# Refining an antibody Fv against a rice acyl-CoA-binding protein

The target is acyl-CoA-binding domain-containing protein 2 from Oryza sativa subsp. japonica: MGLQEEFEEFAEKAKTLPDTISNEDKLLLYGLYKQATVGPVTTGRPGIFNLKDRYKWDAWKAVEGKSKEEAMADYITKVKQLLEEASASTS

The starting Fv, with heavy (H:) and light (L:) chains each numbered sequentially: VH: EVQLVQSGAEVKKPGASVKVSCKASGYTFTDYDIHWVRQAPGQGLEWIGGIDIDLGLTIYRRKFQGRVTMTADTSTSTVYMELSSLRSEDTAVYYCARAGDTGFDYWGQGTLVTVSS VL: DVQVTQSPSSLSASVGDRVTITCRSSQSISDDRGTNYPSWYLHKPGKAPQLLIYETDKRASGVPDRFSGSGSGTDFTLTISSLQPEDFATYYCMQDDGNVLTFGQGTKVEIK

A model of the two together, with the target as the first chain:
Amino acid sequence: MGLQEEFEEFAEKAKTLPDTISNEDKLLLYGLYKQATVGPVTTGRPGIFNLKDRYKWDAWKAVEGKSKEEAMADYITKVKQLLEEASASTS
Amino acid sequence: EVQLVQSGAEVKKPGASVKVSCKASGYTFTDYDIHWVRQAPGQGLEWIGGIDIDLGLTIYRRKFQGRVTMTADTSTSTVYMELSSLRSEDTAVYYCARAGDTGFDYWGQGTLVTVSS
Amino acid sequence: DVQVTQSPSSLSASVGDRVTITCRSSQSISDDRGTNYPSWYLHKPGKAPQLLIYETDKRASGVPDRFSGSGSGTDFTLTISSLQPEDFATYYCMQDDGNVLTFGQGTKVEIK
Repeated sequence: MGLQEEFEEFAEKAKTLPDTISNEDKLLLYGLYKQATVGPVTTGRPGIFNLKDRYKWDAWKAVEGKSKEEAMADYITKVKQLLEEASASTS
Repeated sequence: EVQLVQSGAEVKKPGASVKVSCKASGYTFTDYDIHWVRQAPGQGLEWIGGIDIDLGLTIYRRKFQGRVTMTADTSTSTVYMELSSLRSEDTAVYYCARAGDTGFDYWGQGTLVTVSS
Repeated sequence: DVQVTQSPSSLSASVGDRVTITCRSSQSISDDRGTNYPSWYLHKPGKAPQLLIYETDKRASGVPDRFSGSGSGTDFTLTISSLQPEDFATYYCMQDDGNVLTFGQGTKVEIK
């Protein structure tokens, strides 16, 4: 399976992650997803009026140095880790 | 319909703290930031700070840093603003306001906090 | 921090008058995002403030056509084309400079 196909597979699986994953991990997945699909951020940093948009932008900005392929690989790795952690904590 | 309903008026002595509540209804509470704005007698509007409910992140105007704390309780859809070490110049009407996509589109009715000896 | 100055601080007008209020920031605050563009609020004693204009020139829902906004750079204007009895209030502009939200000092519009 190629990197693109595996990325798309795990992007779909990420929808099954529980709402209890940390906000830090949610933002990391958001940033990696944007870097993988769009590339580096090109918009200006949002103001403080909408803090959620600002933190999403910061998460994307933080990974702008990664190639699309690196972002895909890191995204896949992080989703696998979170899925494993979610399975281990269900009783 | 969107509503923000604030707790009642408070009378405090200098050095005390006050905690004002803002209960939201009529929308998905975690979708919008809540900010606090005050108006002292004879003065204009002054922004205090804001909280993102979903991420639990805050930002405060520098003059209030260290004296203000904003928190949210998603189980009751309520935001709290606590202001400590009160002074007479903190006497004001305090408003909570929802940060819509474009501006502060909904406001609470205001809470008068009076600080007097 | 960006300073925001409104002019005039107060004015007296009659029903039907055209009213113009200006808002000047100490720095130009513009980007491709509307969040850094000024918004305008109406405030009456004993009532909560009310959003009138966002993103310089866009009317909020339910705001009458007589309210309009304009401007660019550091200079922005709120215009009330034909003042109505319910328009006697204090008006504020607000700007987001990326560090702080700043209201202008307000413009009180009173009955002549």

All structures and effects on binding here are a model's computed guesses, not measurements.

## Step 1

Is there any binding penalty from swapping H:Leu55 to His, H:Leu57 to Val, H:Thr102 to Trp and L:Asp96 to Asn?

Yes, a large one is predicted. The leucines originally lie against target Asn23, Leu27, Lys52 and Tyr55. The variant cannot be placed reliably, so no swap can be singled out, and the starting design stays.

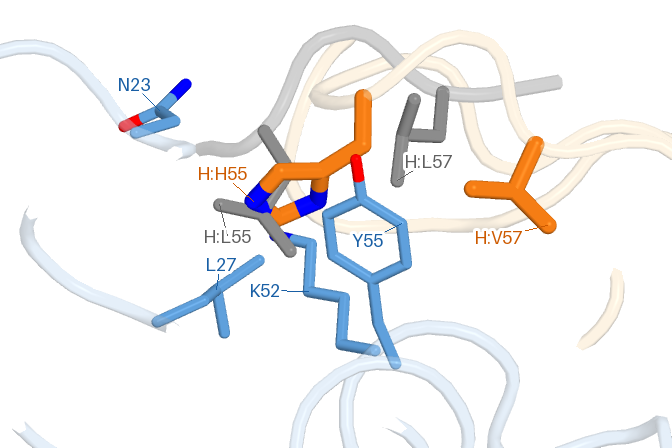
H:Leu55 to His and H:Leu57 to Val (old side chains gray, new orange), with target Asn23, Leu27, Lys52 and Tyr55 (blue). Dashes in these pictures mark polar contacts in a single prediction; the discussion ignores those that don't recur across predictions.

## Step 2

What are H:Phe104 to Val, L:Asp96 to Phe and L:Gly98 to Gln likely to do to binding?

They are predicted to enhance it, making this the best design so far. L:Phe96 trades hydrogen bonds to the backbone of target Ile48 and Phe49 for packing against these hydrophobic residues. L:Gln98 adds hydrogen bonds to target Arg45 and Arg54. Either gain might offset the smaller H:Val104 only grazing Phe49.

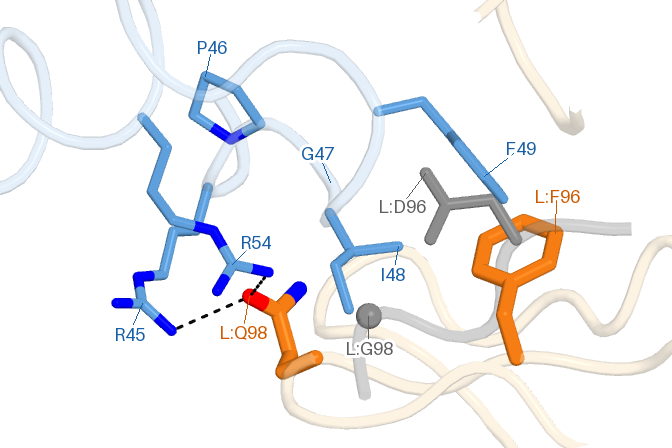
L:Gly98 to Gln and L:Asp96 to Phe, with target Arg45, Ile48, Phe49 and Arg54.

## Step 3

How do H:Leu55 to Trp, H:Asp101 to Glu and L:Asn99 to Asp affect recognition of the target?

Predicted recognition looks essentially the same, and none is kept. The tryptophan reaches target Lys26 and Leu27, and L:Asp99 forms salt bridges with target Arg45 and Arg54. Lost packing on target Lys52 may cancel these gains.

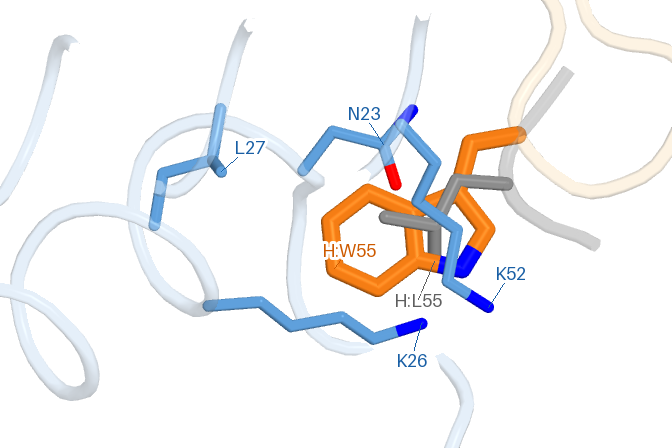
H:Leu55 to Trp, with target Asn23, Lys26, Leu27 and Lys52.

## Step 4

Might the H:Thr58 to Phe variant bind more poorly?

Yes, far poorer binding is expected, so threonine stays. Its backbone hydrogen bond to target Tyr55 disappears, the binder shifts, and H:Trp47 and H:His35 lose their packing on target Ile48 and Phe49. The bulky ring probably disturbs how the whole binder sits.

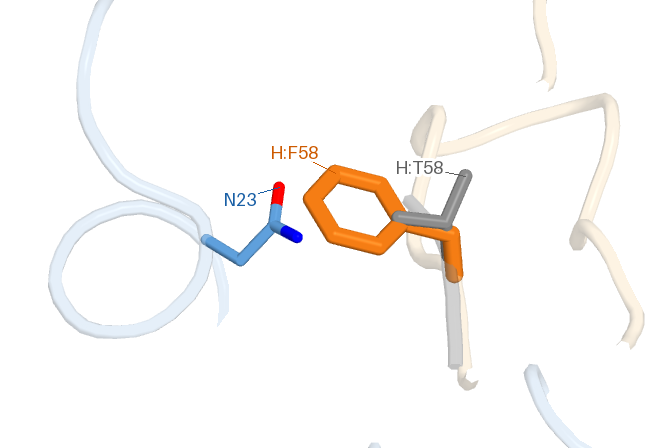
H:Thr58 to Phe near target Asn23, with the old binder overlaid on the new pose.

## Step 5

Do H:Asp33 to Ser, H:Leu57 to Phe and L:Arg33 to Ile make this a weaker binder?

Yes, much weaker in the prediction, and they are dropped. No dependable arrangement emerges. One possible cause is removing H:Asp33, which hydrogen-bonds to the backbone of target Asn50 and Leu51.

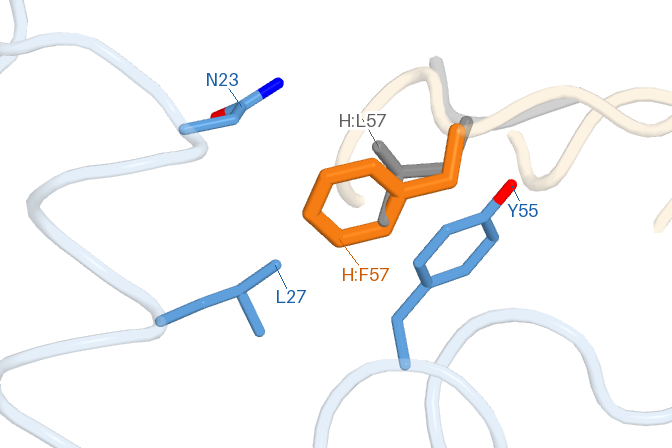
H:Leu57 to Phe, with target Asn23, Leu27 and Tyr55.

## Step 6

Any binding penalty from L:Val100 to Ile?

None is predicted, and no bonus either. Both side chains only brush target Ile48, so the extra carbon seems to add little. Valine stays.

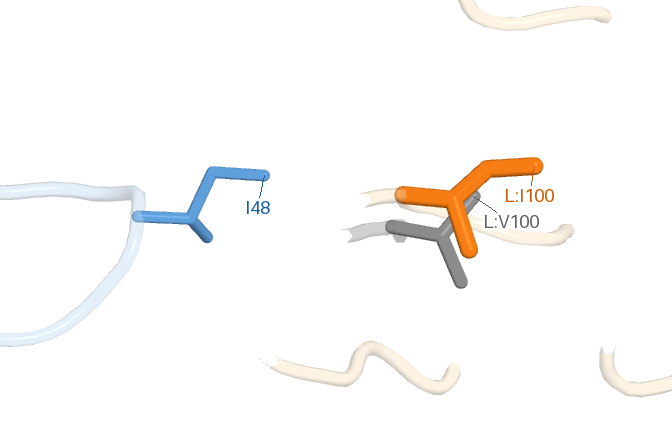
L:Val100 to Ile, with target Ile48.

## Step 7

What are H:Gly103 to Pro, L:Phe96 to Asp and L:Gln98 to Ile likely to do to binding?

They are expected to diminish it greatly and are discarded. The modelled complex is too uncertain to read. Isoleucine cannot make glutamine's side-chain hydrogen bonds to the target arginines, and proline may distort the heavy-chain loop beside target Phe49.

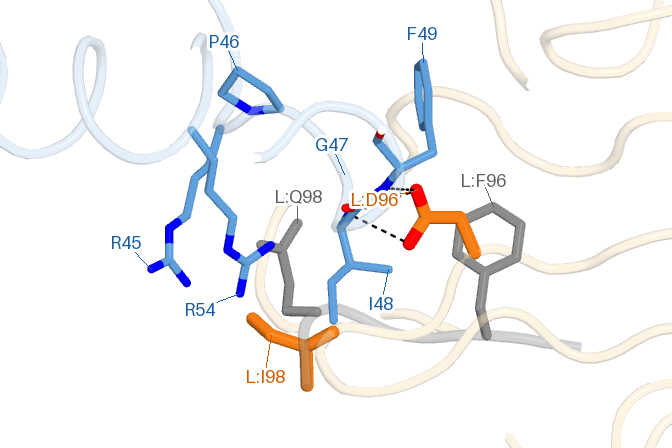
L:Gln98 to Ile and L:Phe96 to Asp, with target Arg45, Ile48, Phe49 and Arg54.

## Step 8

What happens to recognition with H:Ile51 to Phe, H:Ile59 to Tyr and L:Asn99 to Leu?

Computed recognition is about the same, so the best design so far stands. The binder docks differently: H:Tyr59 meets target Asn23 instead of Ile48 and Leu51, while L:Leu99 rests against target Tyr55.

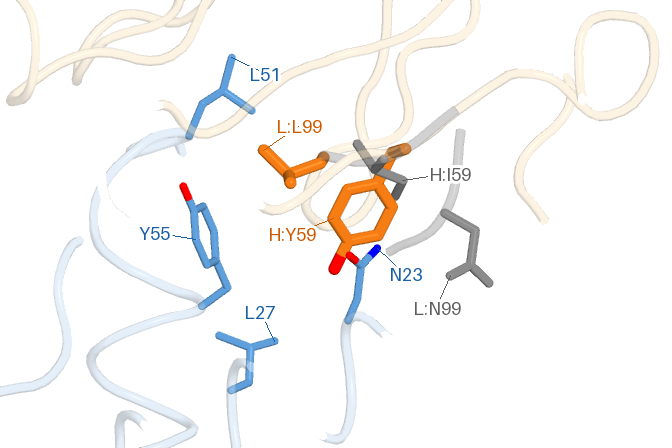
H:Ile59 to Tyr and L:Asn99 to Leu near target Asn23, Leu27, Leu51 and Tyr55, with the old binder overlaid on the new pose.

## Step 9

Might a variant with H:Leu55 to Trp, H:Gly103 to Tyr, L:Asp32 to Ser and L:Asp57 to Ser bind more poorly?

Yes, poorer binding is expected, and it is set aside. Tryptophan again broadens contact, but H:Asp33 loses its hold on target Leu51, and H:His35 its packing on target Phe49. Those central contacts may matter more.

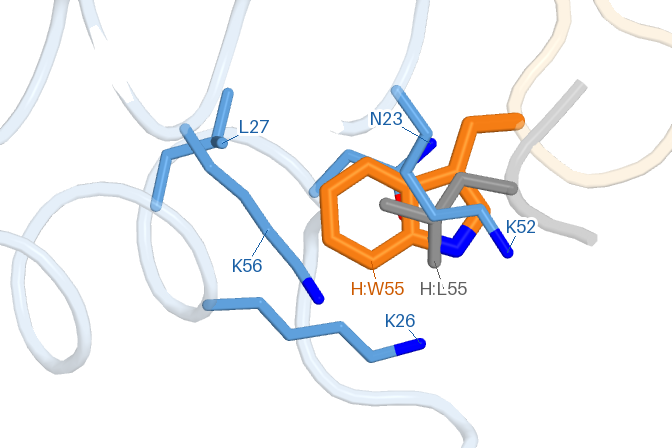
H:Leu55 to Trp, with target Asn23, Lys26, Leu27, Lys52 and Lys56.

## Step 10

Do H:Gly100 to Glu, L:Phe96 to Gly and L:Val100 to Ser weaken the binder?

No, predicted binding is essentially unchanged, and none is adopted. Removing the ring sacrifices packing on target Ile48 and Phe49. New light-chain contacts with target Gly44, Pro46 and Gly47 may compensate.

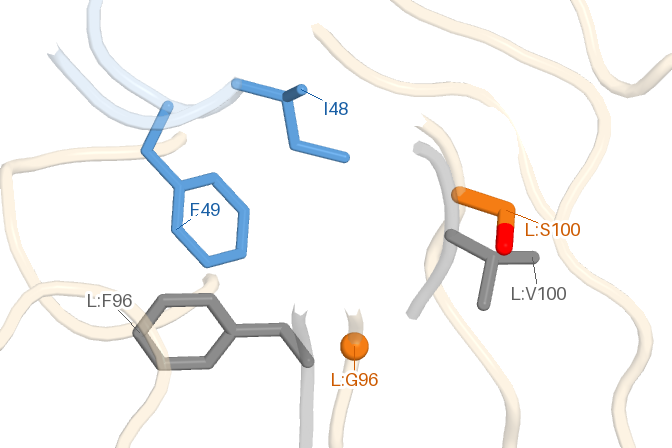
L:Phe96 to Gly and L:Val100 to Ser, with target Ile48 and Phe49.

## Step 11

Does L:Asn99 to Asp carry any binding penalty?

No, it brings a slight predicted bonus and joins the best design so far. Like asparagine, aspartate skims target Ile48, but it also approaches target Arg54. No salt bridge appears here, though attraction between the opposite charges plausibly helps.

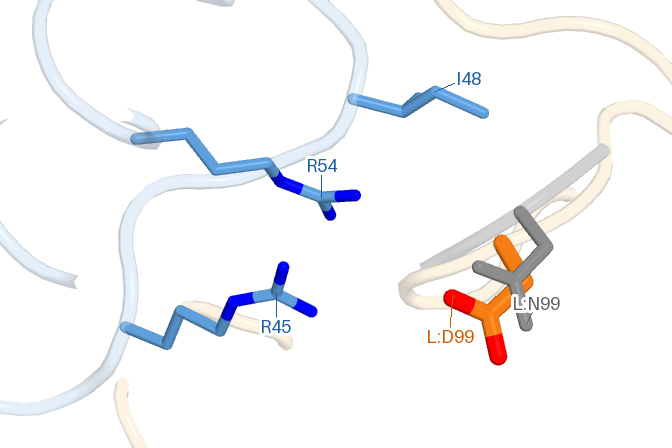
L:Asn99 to Asp, with target Arg45, Ile48 and Arg54.

## Step 12

What are H:Thr58 to Leu, H:Asp101 to Glu, L:Phe96 to Leu and L:Val100 to Ser likely to do to binding?

They are predicted to diminish it and are rejected. Both leucines preserve their predecessors' contacts. The cost may lie elsewhere: H:Asp52 and H:Asp54 stop packing against target Lys52, and L:Gln98 loses a hydrogen bond to target Arg54.

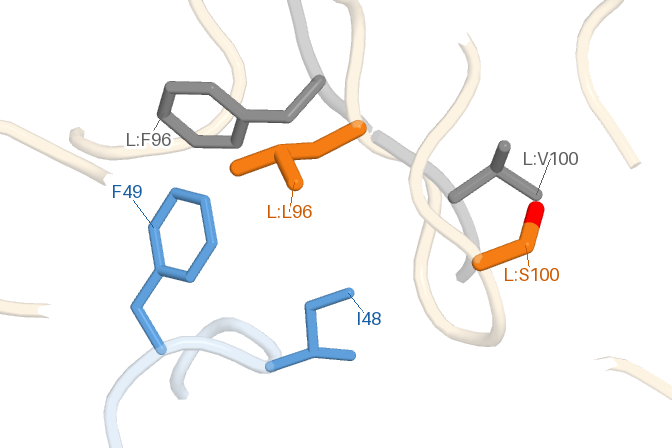
L:Phe96 to Leu and L:Val100 to Ser, with target Ile48 and Phe49.

## Step 13

How well is the target recognised after H:Asp101 to Glu, L:Phe96 to Leu, L:Asp97 to Phe and L:Leu101 to Ala?

Modelled recognition improves slightly, and all four carry forward. L:Leu96 still covers target Ile48 and Phe49, while L:Ala101 keeps only Phe49. H:Val104 and L:Met94 now press against that ring too, perhaps because smaller neighbours let it settle. H:Glu101 and L:Phe97 make no lasting target contact.

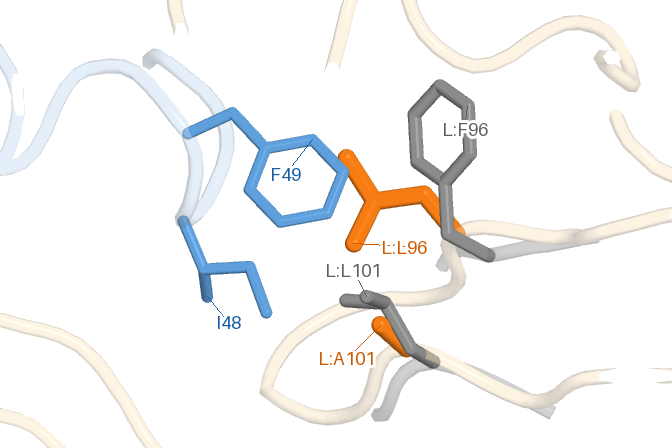
L:Phe96 to Leu and L:Leu101 to Ala, with target Ile48 and Phe49.

## Step 14

Might H:Leu57 to Ala, H:Val104 to Phe, L:Leu96 to Asp and L:Ala101 to Ile give poorer binding?

No, similar binding is expected, and nothing carries forward. L:Asp96 regains hydrogen bonds to the backbone of target Ile48 and Phe49, and L:Ile101 packs against both. H:Ala57 loses target Asn23 and H:Asp33 loses its bond to target Asn50, suggesting an even trade.

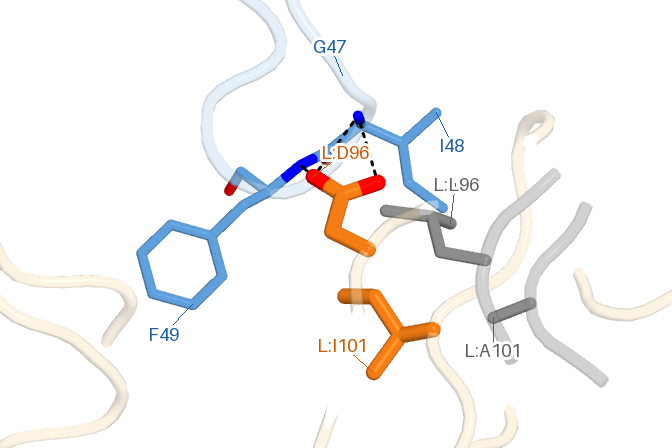
L:Leu96 to Asp and L:Ala101 to Ile, with target Gly47, Ile48 and Phe49.

## Step 15

Do H:Val104 to Trp, L:Asp32 to Ser, L:Arg33 to Asp and L:Leu96 to Asp make a weaker binder?

Yes, a far weaker one is predicted, so all are dropped. Tryptophan reaches target Ile48 as well as Phe49, but H:His35 loses Phe49, and L:Ser32 and L:Asp33 fall away from target Gly44. Crowding or the charge reversal could be responsible.

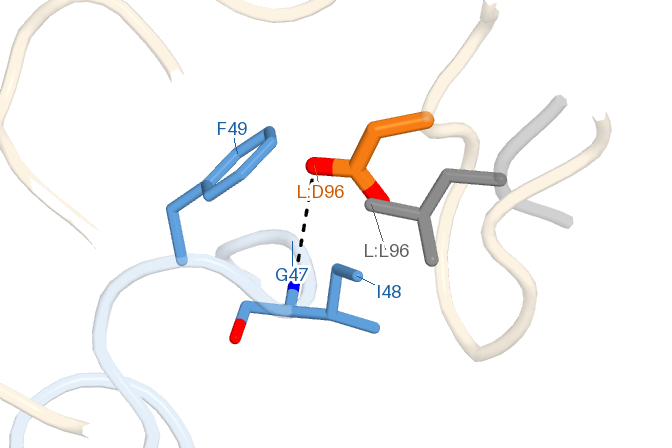
L:Leu96 to Asp, with target Gly47, Ile48 and Phe49.

## Step 16

Any binding penalty from L:Gln98 to Gly?

None; a slight bonus is computed, and glycine enters the best design so far. By now glutamine only grazes target Ile48 and Arg54. Glycine restores a backbone hydrogen bond to Arg54, possibly through its greater flexibility.

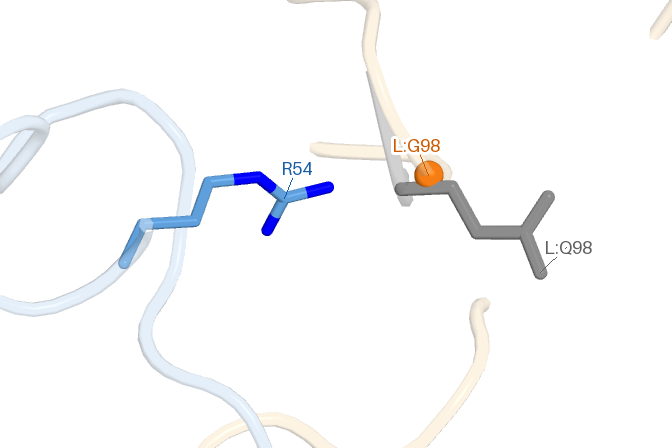
L:Gln98 to Gly, with target Arg54.

## Step 17

What's L:Asp31 to Gln likely to do to binding?

Likely nothing, according to the prediction, so aspartate stays. Neither residue holds the target steadily. L:Asp32 gains a salt bridge with target Arg54 while L:Asp99 loses one with target Arg45, which may balance out.

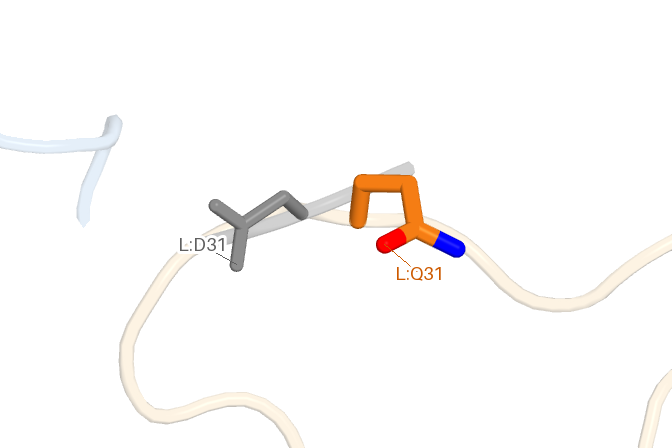
L:Asp31 to Gln, with no target residue near enough to draw.

## Step 18

How do H:Val104 to Phe, L:Arg33 to Asp, L:Thr56 to Val and L:Asp99 to Asn affect recognition?

Predicted recognition suffers, and they are not kept. Neutral L:Asn99 replaces salt bridges to target Arg45 and Arg54 with a hydrogen bond to Arg54, and L:Asp33 gives up packing on target Pro46. Both losses may contribute.

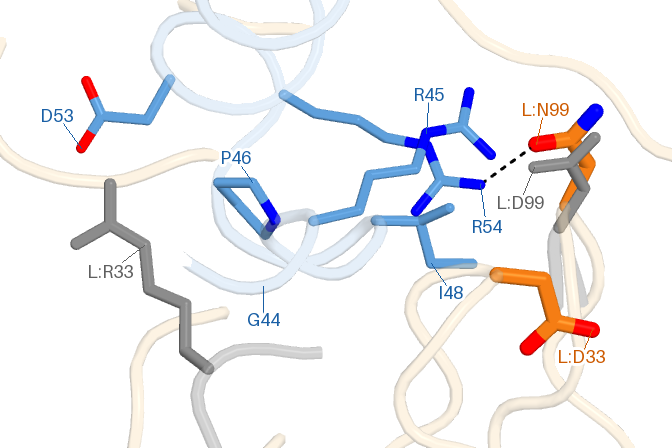
L:Asp99 to Asn and L:Arg33 to Asp, with target Arg45, Pro46, Asp53 and Arg54.

## The resulting design

The overall best comes from step 16: VH: EVQLVQSGAEVKKPGASVKVSCKASGYTFTDYDIHWVRQAPGQGLEWIGGIDIDLGLTIYRRKFQGRVTMTADTSTSTVYMELSSLRSEDTAVYYCARAGETGVDYWGQGTLVTVSS VL: DVQVTQSPSSLSASVGDRVTITCRSSQSISDDRGTNYPSWYLHKPGKAPQLLIYETDKRASGVPDRFSGSGSGTDFTLTISSLQPEDFATYYCMQLFGDVATFGQGTKVEIK

It carries H:Asp101 to Glu, H:Phe104 to Val, L:Asp96 to Leu, L:Asp97 to Phe, L:Asn99 to Asp and L:Leu101 to Ala. It is predicted to bind far better than the start, with moderate confidence in the modelled interface.

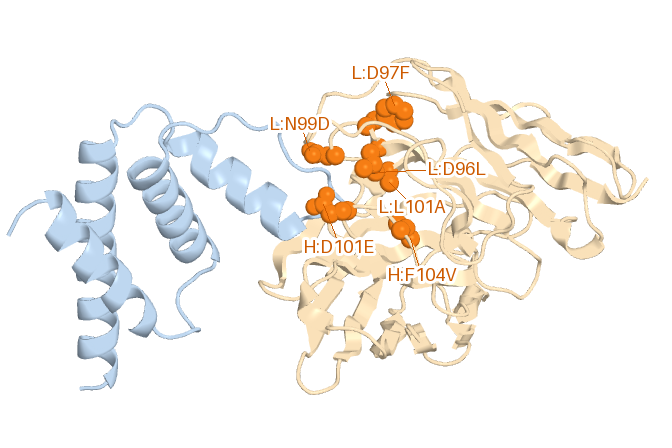
The final complex, target pale blue and binder pale orange, with changed side chains as orange spheres.

## What this target wants

The predictions favor a largely hydrophobic cradle for target Ile48 and Phe49, built from H:His35, H:Trp47, H:Ile59, H:Ala99, H:Val104, L:Met94, L:Leu96 and L:Ala101. Modest aliphatic side chains suit H:104, L:96 and L:101, although these changed only in groups and other combinations fare similarly.

Around that core, they favor acids: L:Asp99 facing target Arg45 and Arg54, H:Asp52 and H:Asp54 beside target Lys52, and H:Asp33 on the target backbone at Asn50 and Leu51. H:Leu55 and H:Leu57 supply packing on target Asn23, Lys52 and Tyr55. Only L:Asp99 and the restored L:Gly98 show gains in isolation, both slight.

The clearest swap to avoid is H:Thr58 to Phe. Every variant replacing H:Asp33, H:Gly103 or L:Arg33 also has poorer predicted binding, though always alongside other swaps. Extra contact from tryptophan at H:55 or H:104 never comes with a predicted gain, which suggests that fit matters more here than bulk.